Substitutions in a minibinder against an Alcanivorax FMN-binding protein

The binder covered a patch of the Alcanivorax FMN-binding protein made of strands, adjoining loops and the start of a helix. This surface offered aromatic and other nonpolar side chains alongside arginines and aspartates. All structures and binding changes described here were computed, not measured.

Target sequence: MLIRMFVKPAGWAMLTLLCCLSARVQAEDVYLSVPDYLAEQYPSVPSPAMLWLDDAQRKTAETLSGEDPGFRQRYWLADDKSSWVINVIGRDHPITLGISVKDGKIAALRVLIYRESRGWEVRHPFFTRQFDQAALEQGKLDRRIDNITGATLSVNALQRAAKLALWLDSQLPQ

Starting binder, 65 residues: QPPTIPQLIRNIYGYQQEVDELEQELREAEQSGDEAEAASVRRFIRQLKALRQKQRRLLAAALAQ

The two are predicted to dock like this:
């Protein structure tokens, strides 16, 4: 059985093919690619670097984000600004975020890829700018982030991602 | 706080798994002709192997008492 594919290209060339009984197409909205996010943050994008997490760091990162961080976190660092690409689960699927930190504070936070049918409102600047200049204090953001009715899980996910990025920046070598 | 023997064993095993993943990423970058990415991944592999070797030396010292 041949199923007609409908694909929206957005810097990621995705081709989905199905066999004989049914197909599942995982819907995702790419709002901004990683290369484009980095081009917004740096006049000249630095080479990537790697933060290698030890056992204690992995435990702390998991507590902050609610996600298994693995053994490594890729980042970009120039002009005392670090940039991170972080996945956190909203309701059922990962939200991909670009988050940049300078002077221990959020310099930018952008939703890059959204993979759920609800809560997409968190991508708008009216919401994301609440994170501007937020810092981490005792495992919490130093400010209140106002919720969006109907998007609570995504709002909470972005808060967890912001806390993780701030903490990861604090783990970089001095 | 120096790592314990169980932590050293976990780190050695975990770093080996990460080397295997990075070597796959390197092959993919080489196949796509993305030399900037390949150069970065080669650097990451060298760093990770050095970290793993450090853990192996610490483990050997801890076992020798």

In the starting model, the binder's first helix placed Tyr15, Glu18 and Leu22 against the target patch formed by Trp52, Phe71 and Arg72. Binder Glu18, Glu21 and Glu25 formed salt bridges with target Arg72, and binder Arg10 paired with target Asp55. The second helix brought Phe44, Gln47, Leu48 and Leu51 to target Trp52, and Glu37 to target Arg74. Each substitution was made in the running best, initially this design, and compared with it.

In trial 1, E18S was predicted to weaken binding greatly. Binder Glu18 had rested against target Phe71 and Arg72 while pairing with the arginine's charge. Serine is shorter and neutral, and this variant could not be placed reliably on the target. The starting design remained the running best.

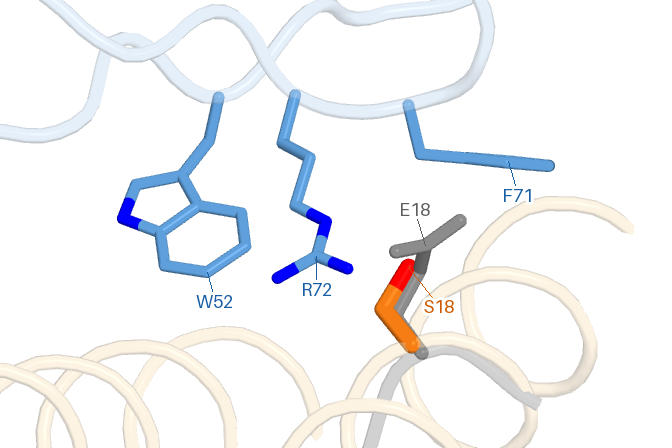
E18S is overlaid on the earlier pose, with the old side chain gray, the new one orange, and target Trp52, Phe71 and Arg72 blue. The close-ups each come from a single predicted structure, whose polar contacts are dashed; the text follows the consensus of the predictions, so the two can differ.

Trial 2, Y13R, was strongly favored by the calculation. Neither tyrosine nor arginine at this first-helix position kept a steady contact with the target. Nearby, however, binder Arg10 and Asn11 gained packing against target Asp55 and Asp54, respectively, and binder Tyr15 gained a hydrogen bond to the backbone of target Leu53. The benefit was presumably indirect, though the contacts did not reveal how it arose. Y13R was carried forward.

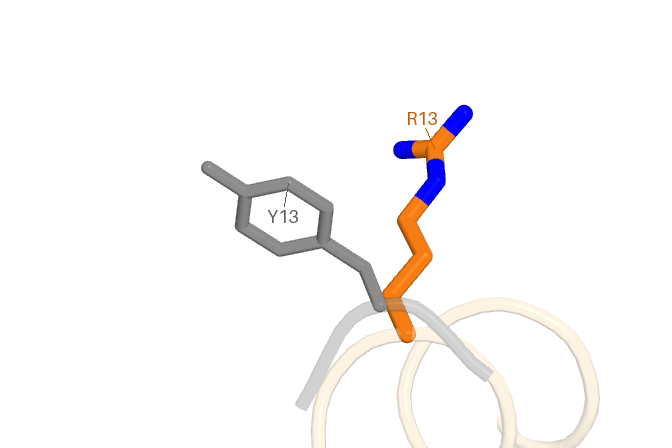
Y13R is shown with no target residue near enough to be drawn.

L48M, in trial 3, was predicted to be highly deleterious. Binder Leu48, on the second helix, had lain against target Trp52, and with methionine the binding arrangement became uncertain. Both side chains are nonpolar, so the longer reach of methionine may have fitted poorly beside the ring.

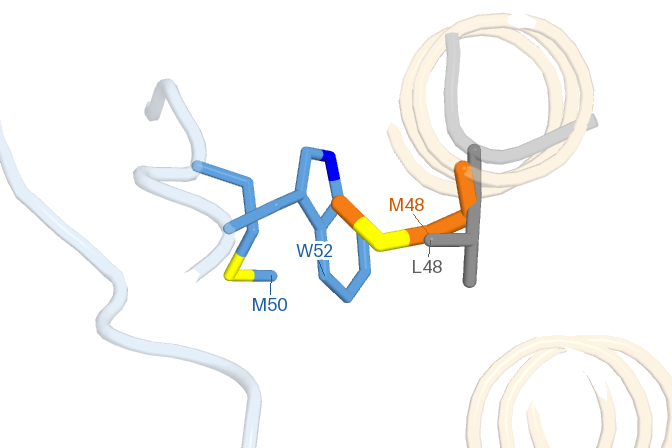
L48M is overlaid on the earlier pose beside target Met50 and Trp52.

The calculation strongly disfavored F44Y in trial 4. Binder Phe44 had spanned target Pro48, Ala49, Met50 and Trp52. Tyrosine adds only a hydroxyl, yet no dependable complex emerged, perhaps because this largely nonpolar site lacked room or a hydrogen-bonding partner for it.

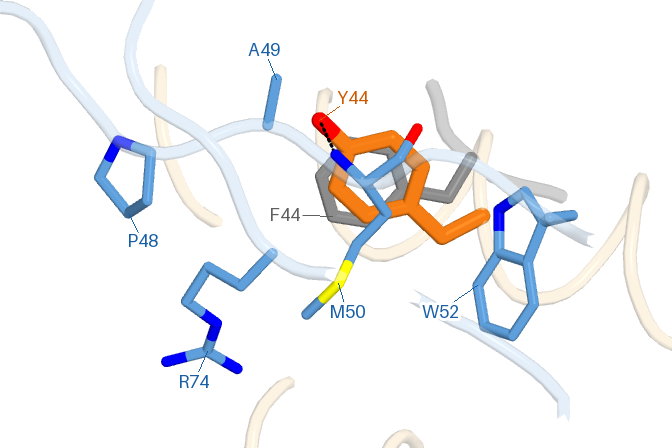
F44Y is shown with target Pro48, Ala49, Met50, Trp52 and Arg74.

Trial 5, E18Q, was predicted to be very damaging. Glutamine keeps roughly the shape with which binder Glu18 met target Phe71, but cannot form its salt bridge to target Arg72. The binder's position became unclear, suggesting that a side chain this long needed the charge.

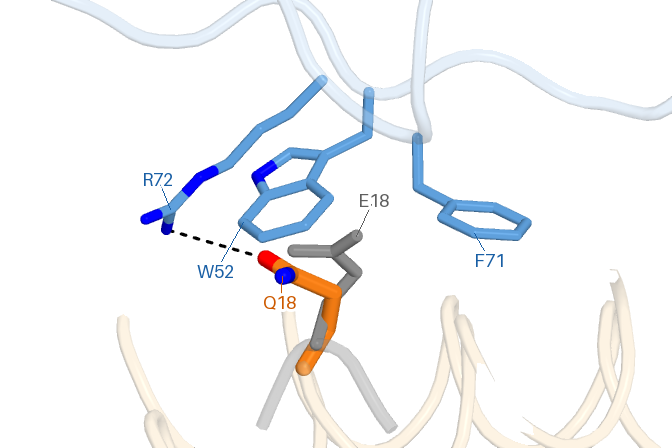
E18Q is shown with target Trp52, Phe71 and Arg72.

In trial 6, E37H was predicted to weaken binding sharply. Binder Glu37 had formed a salt bridge with target Arg74, which a mostly neutral histidine cannot reproduce. The variant had no well-defined placement.

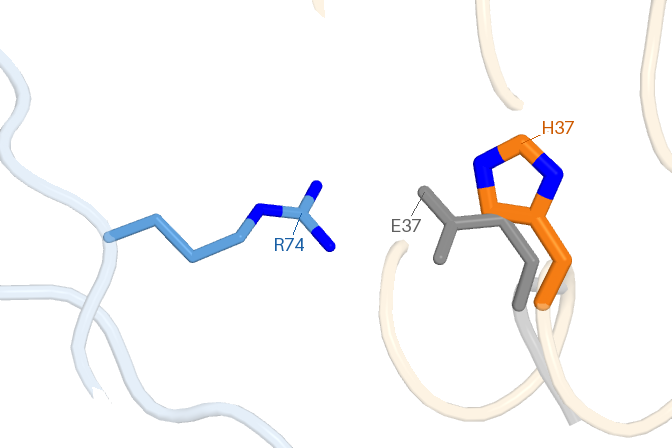
E37H is overlaid on the earlier pose beside target Arg74.

L22V was heavily disfavored by the calculation in trial 7. Binder Leu22 had reached from the first helix to target Trp52 and Arg72. Valine left the complex uncertain, possibly because it is too short to span them and is also less suited to a helix.

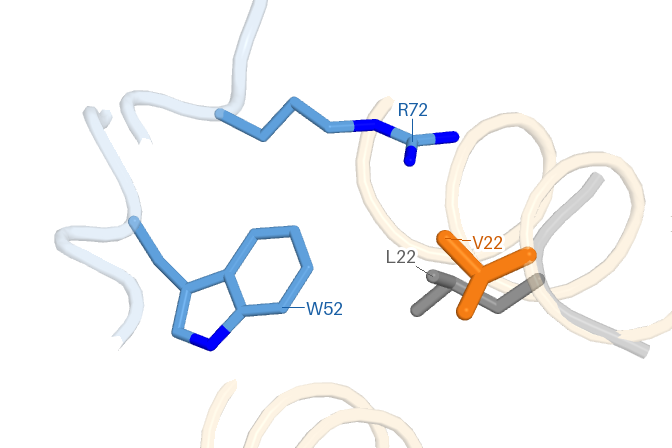
L22V is overlaid on the earlier pose beside target Trp52 and Arg72.

Trial 8, L22F, was predicted to be strongly deleterious. Phenylalanine kept leucine's contacts with target Trp52 and Arg72 and added target Met50, while binder Gln47 settled against Trp52. However, binder Arg10 lost its packing with target Asp55, and binder Asn11 lost both its contact with target Asp54 and its hydrogen bond to the Asp55 backbone. The larger ring may have shifted the helix, gaining contact locally at a cost farther along.

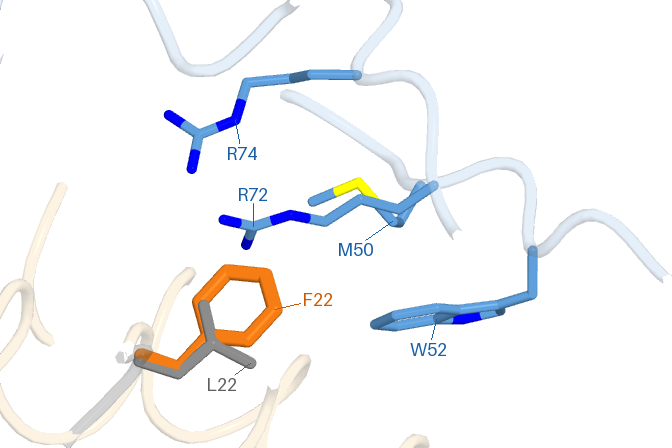
L22F is shown in the new pose with target Met50, Trp52, Arg72 and Arg74.

In trial 9, F44I was predicted to weaken binding greatly. Replacing the binder ring that covered target Pro48, Ala49, Met50 and Trp52 left no reliable arrangement. Together with F44Y, this suggested that the site suited a side chain both flat and nonpolar.

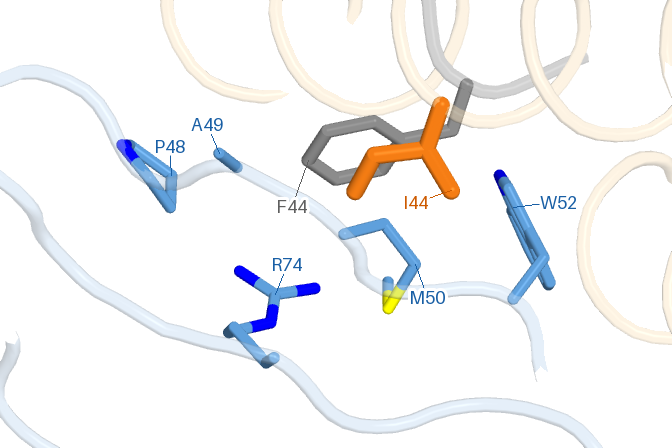
F44I is overlaid on the earlier pose beside target Pro48, Ala49, Met50 and Trp52.

L22D, in trial 10, was predicted to be severely damaging. Aspartate might in principle pair with target Arg72, but it lacks the nonpolar surface that leucine offered target Trp52, and the model found no convincing fit. The variants at binder position 22 implied that both size and hydrophobicity mattered.

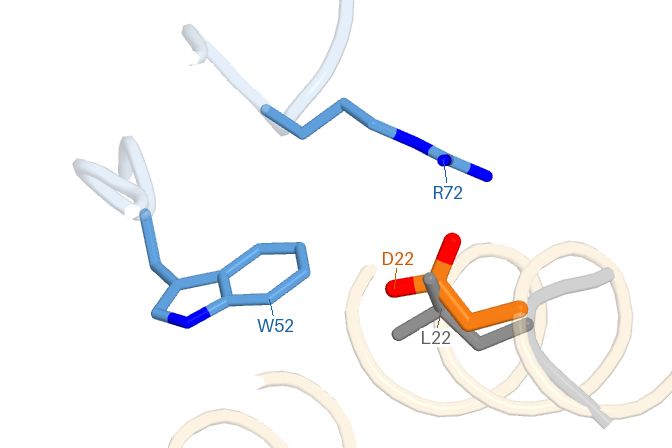
L22D is overlaid on the earlier pose beside target Trp52 and Arg72.

Trial 11, E37Q, was strongly disfavored by the calculation. Glutamine preserved the length of binder Glu37 but removed the charge that paired with target Arg74, and the placement became doubtful. So conservative a substitution pointed to the charge itself as important.

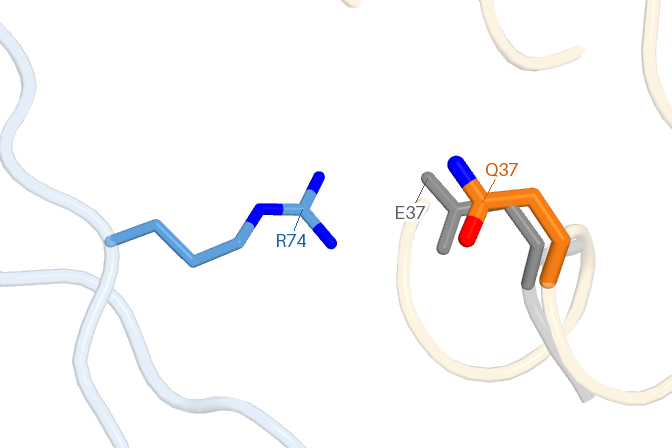
E37Q is overlaid on the earlier pose beside target Arg74.

In trial 12, E37Y was predicted to be highly deleterious. An aromatic ring can stack against arginine, but trading the salt bridge to target Arg74 for that possibility gave no trustworthy complex. The binder kept Glu37.

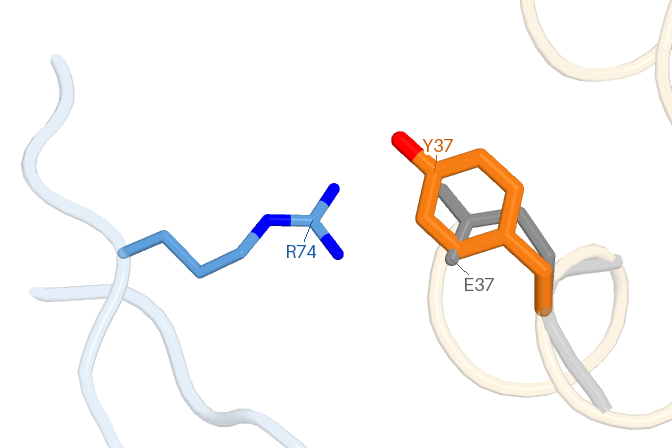
E37Y is overlaid on the earlier pose beside target Arg74.

Q47W was predicted to weaken binding markedly in trial 13. In the running best, binder Gln47 only grazed target Met50 and Trp52. Tryptophan offered more surface, but the binding geometry became uncertain, perhaps because its bulk crowded the second helix away.

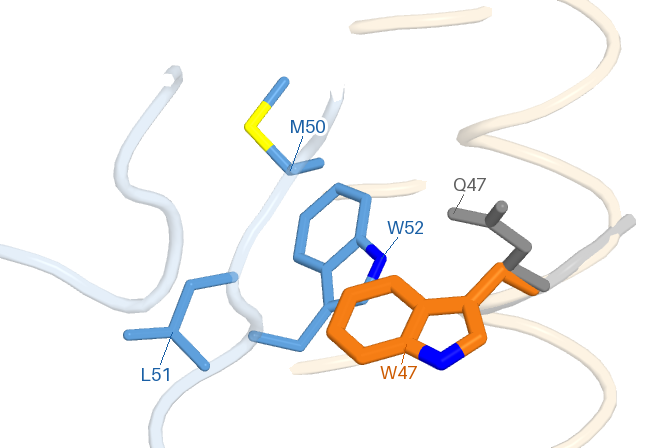
Q47W is overlaid on the earlier pose beside target Met50, Leu51 and Trp52.

Trial 14 repeated E18S, now alongside Y13R, and it was predicted to be beneficial. Binder Ser18 gave up glutamate's packing against target Phe71 and salt bridge to target Arg72, only brushing those residues, while binder Gln47 gained packing against target Trp52. The sole difference from trial 1 was binder Arg13, so the contacts that accompanied it may have held the helix well enough for a small residue to help. Y13R+E18S became the running best.

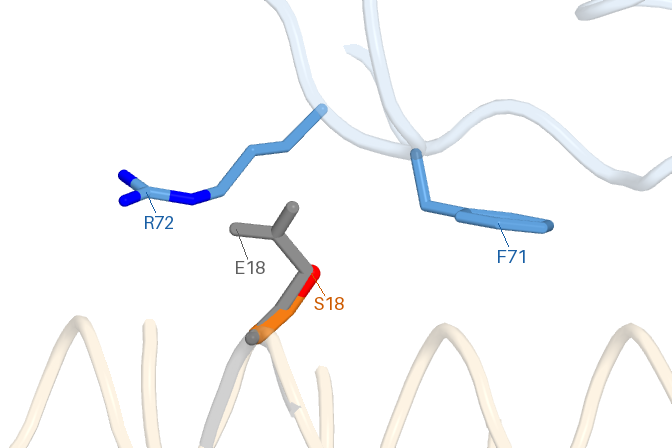
E18S is shown in the new pose with target Phe71 and Arg72.

In trial 15, L48A was predicted to strengthen binding greatly. Alanine still touched target Trp52, as leucine had. Binder Tyr15 and Ser18 now met that ring too, and Ser18 gained a hydrogen bond to target Arg72, although binder Phe44 lost its Trp52 contact. A smaller side chain plausibly let the tryptophan sit closer to the first helix, which would also fit the result with the longer methionine. L48A was carried forward.

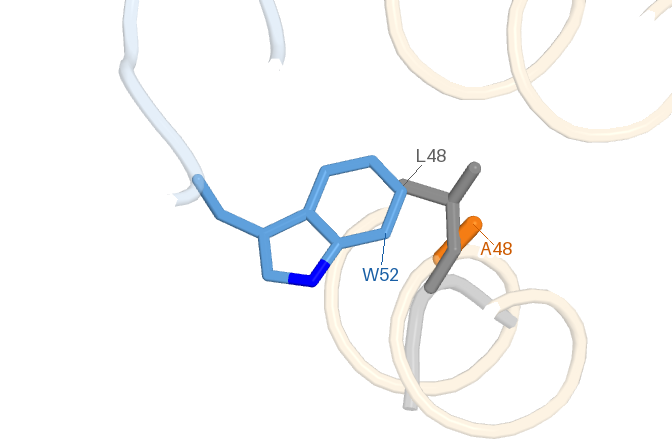
L48A is shown in the new pose with target Trp52.

Trial 16, D34N, was predicted to be neutral. This binder loop position made no lasting target contact as either aspartate or asparagine, which probably explains why its charge mattered little. The substitution was not kept.

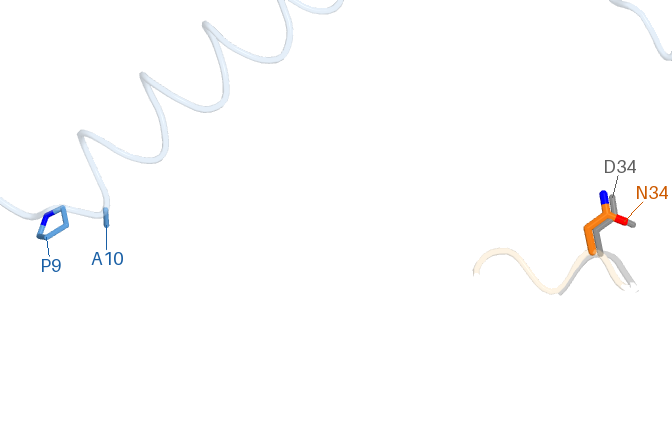
D34N is shown with target Pro9 and Ala10.

Q7H, in trial 17, was predicted to be tolerated, with essentially no change. Binder Gln7, early in the first helix, had skimmed target Asp55 and Ala56, and histidine skimmed only Asp55. Such marginal contacts seemed to contribute little, and Gln7 stayed.

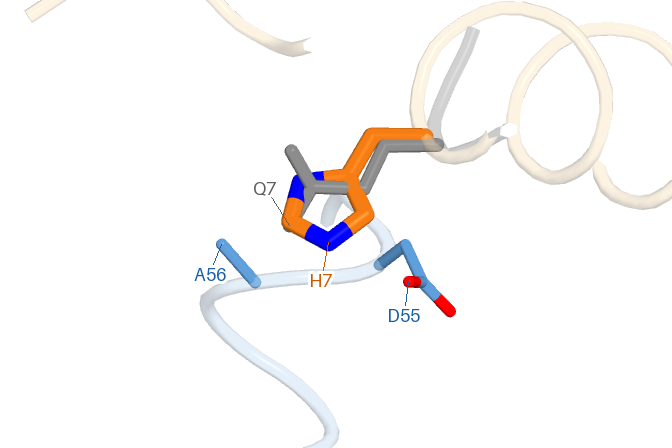
Q7H is shown with target Asp55 and Ala56.

The calculation strongly disfavored S18W in trial 18. Binder Ser18 had been tucked against target Trp52 and Arg72, hydrogen-bonding to the latter. Tryptophan was probably too large for that space, and the binder could no longer be positioned with confidence.

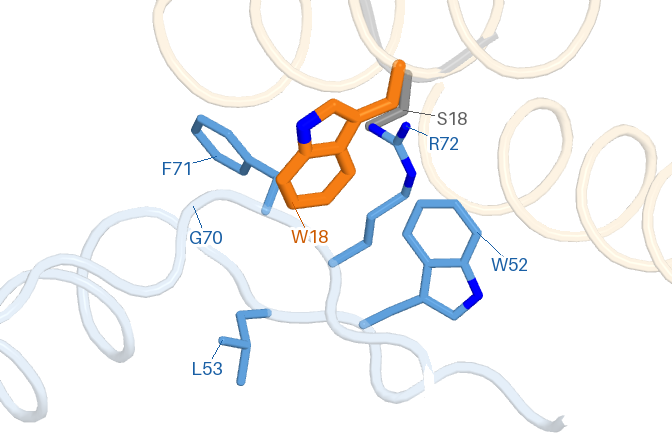
S18W is overlaid on the earlier pose beside target Trp52, Leu53, Gly70, Phe71 and Arg72.

In trial 19, Y15I was predicted to weaken binding. Binder Tyr15 had lain against target Trp52, Leu53 and Phe71 and hydrogen-bonded to the Leu53 backbone, whereas isoleucine kept only a faint contact with Phe71. Binder Arg10 also lost its packing and salt bridge with target Asp55, and binder Asn11 its packing with target Asp54. Tyrosine therefore appeared to steady this stretch of the first helix, and it was retained.

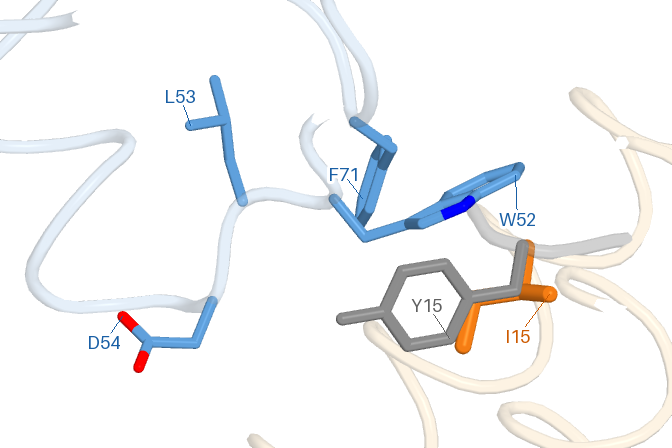
Y15I is shown with target Trp52, Leu53, Asp54 and Phe71.

The best design overall was Y13R+E18S+L48A, which had a confidently modelled interface and was predicted to bind far better than the start.

Final sequence: QPPTIPQLIRNIRGYQQSVDELEQELREAEQSGDEAEAASVRRFIRQAKALRQKQRRLLAAALAQ

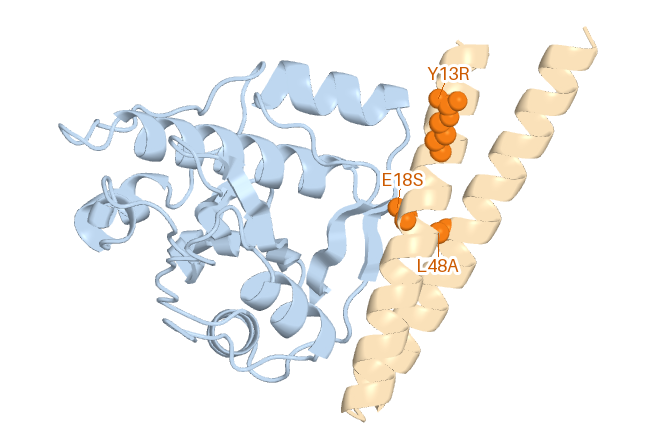
The final complex is shown with the target pale blue, the binder pale orange, and the Y13R, E18S and L48A side chains as orange spheres.

Against this target, the predictions favored a close fit around Trp52, supplied by binder Tyr15, Ser18, Leu22, Gln47, Ala48 and Leu51. On the binder, they preferred a hydrogen-bonding aromatic at 15, leucine at 22, and small residues at 18 and 48, with phenylalanine at 44 covering target Pro48 through Met50. Binder Arg13 was favored without a steady contact of its own, and Ser18 was favored only in its presence.

Around that core, the favored design matched the target's charges. Binder Glu37 faced target Arg74 and was preferred to every replacement tried. Binder Glu21 and Glu25 paired with target Arg72, and binder Arg10 with target Asp55, although these positions were never varied. The predictions argued against removing the binder's charge at 37, adding bulk at 18, 22 or 47, lengthening 48, shortening or charging 22, and replacing Tyr15 or Phe44.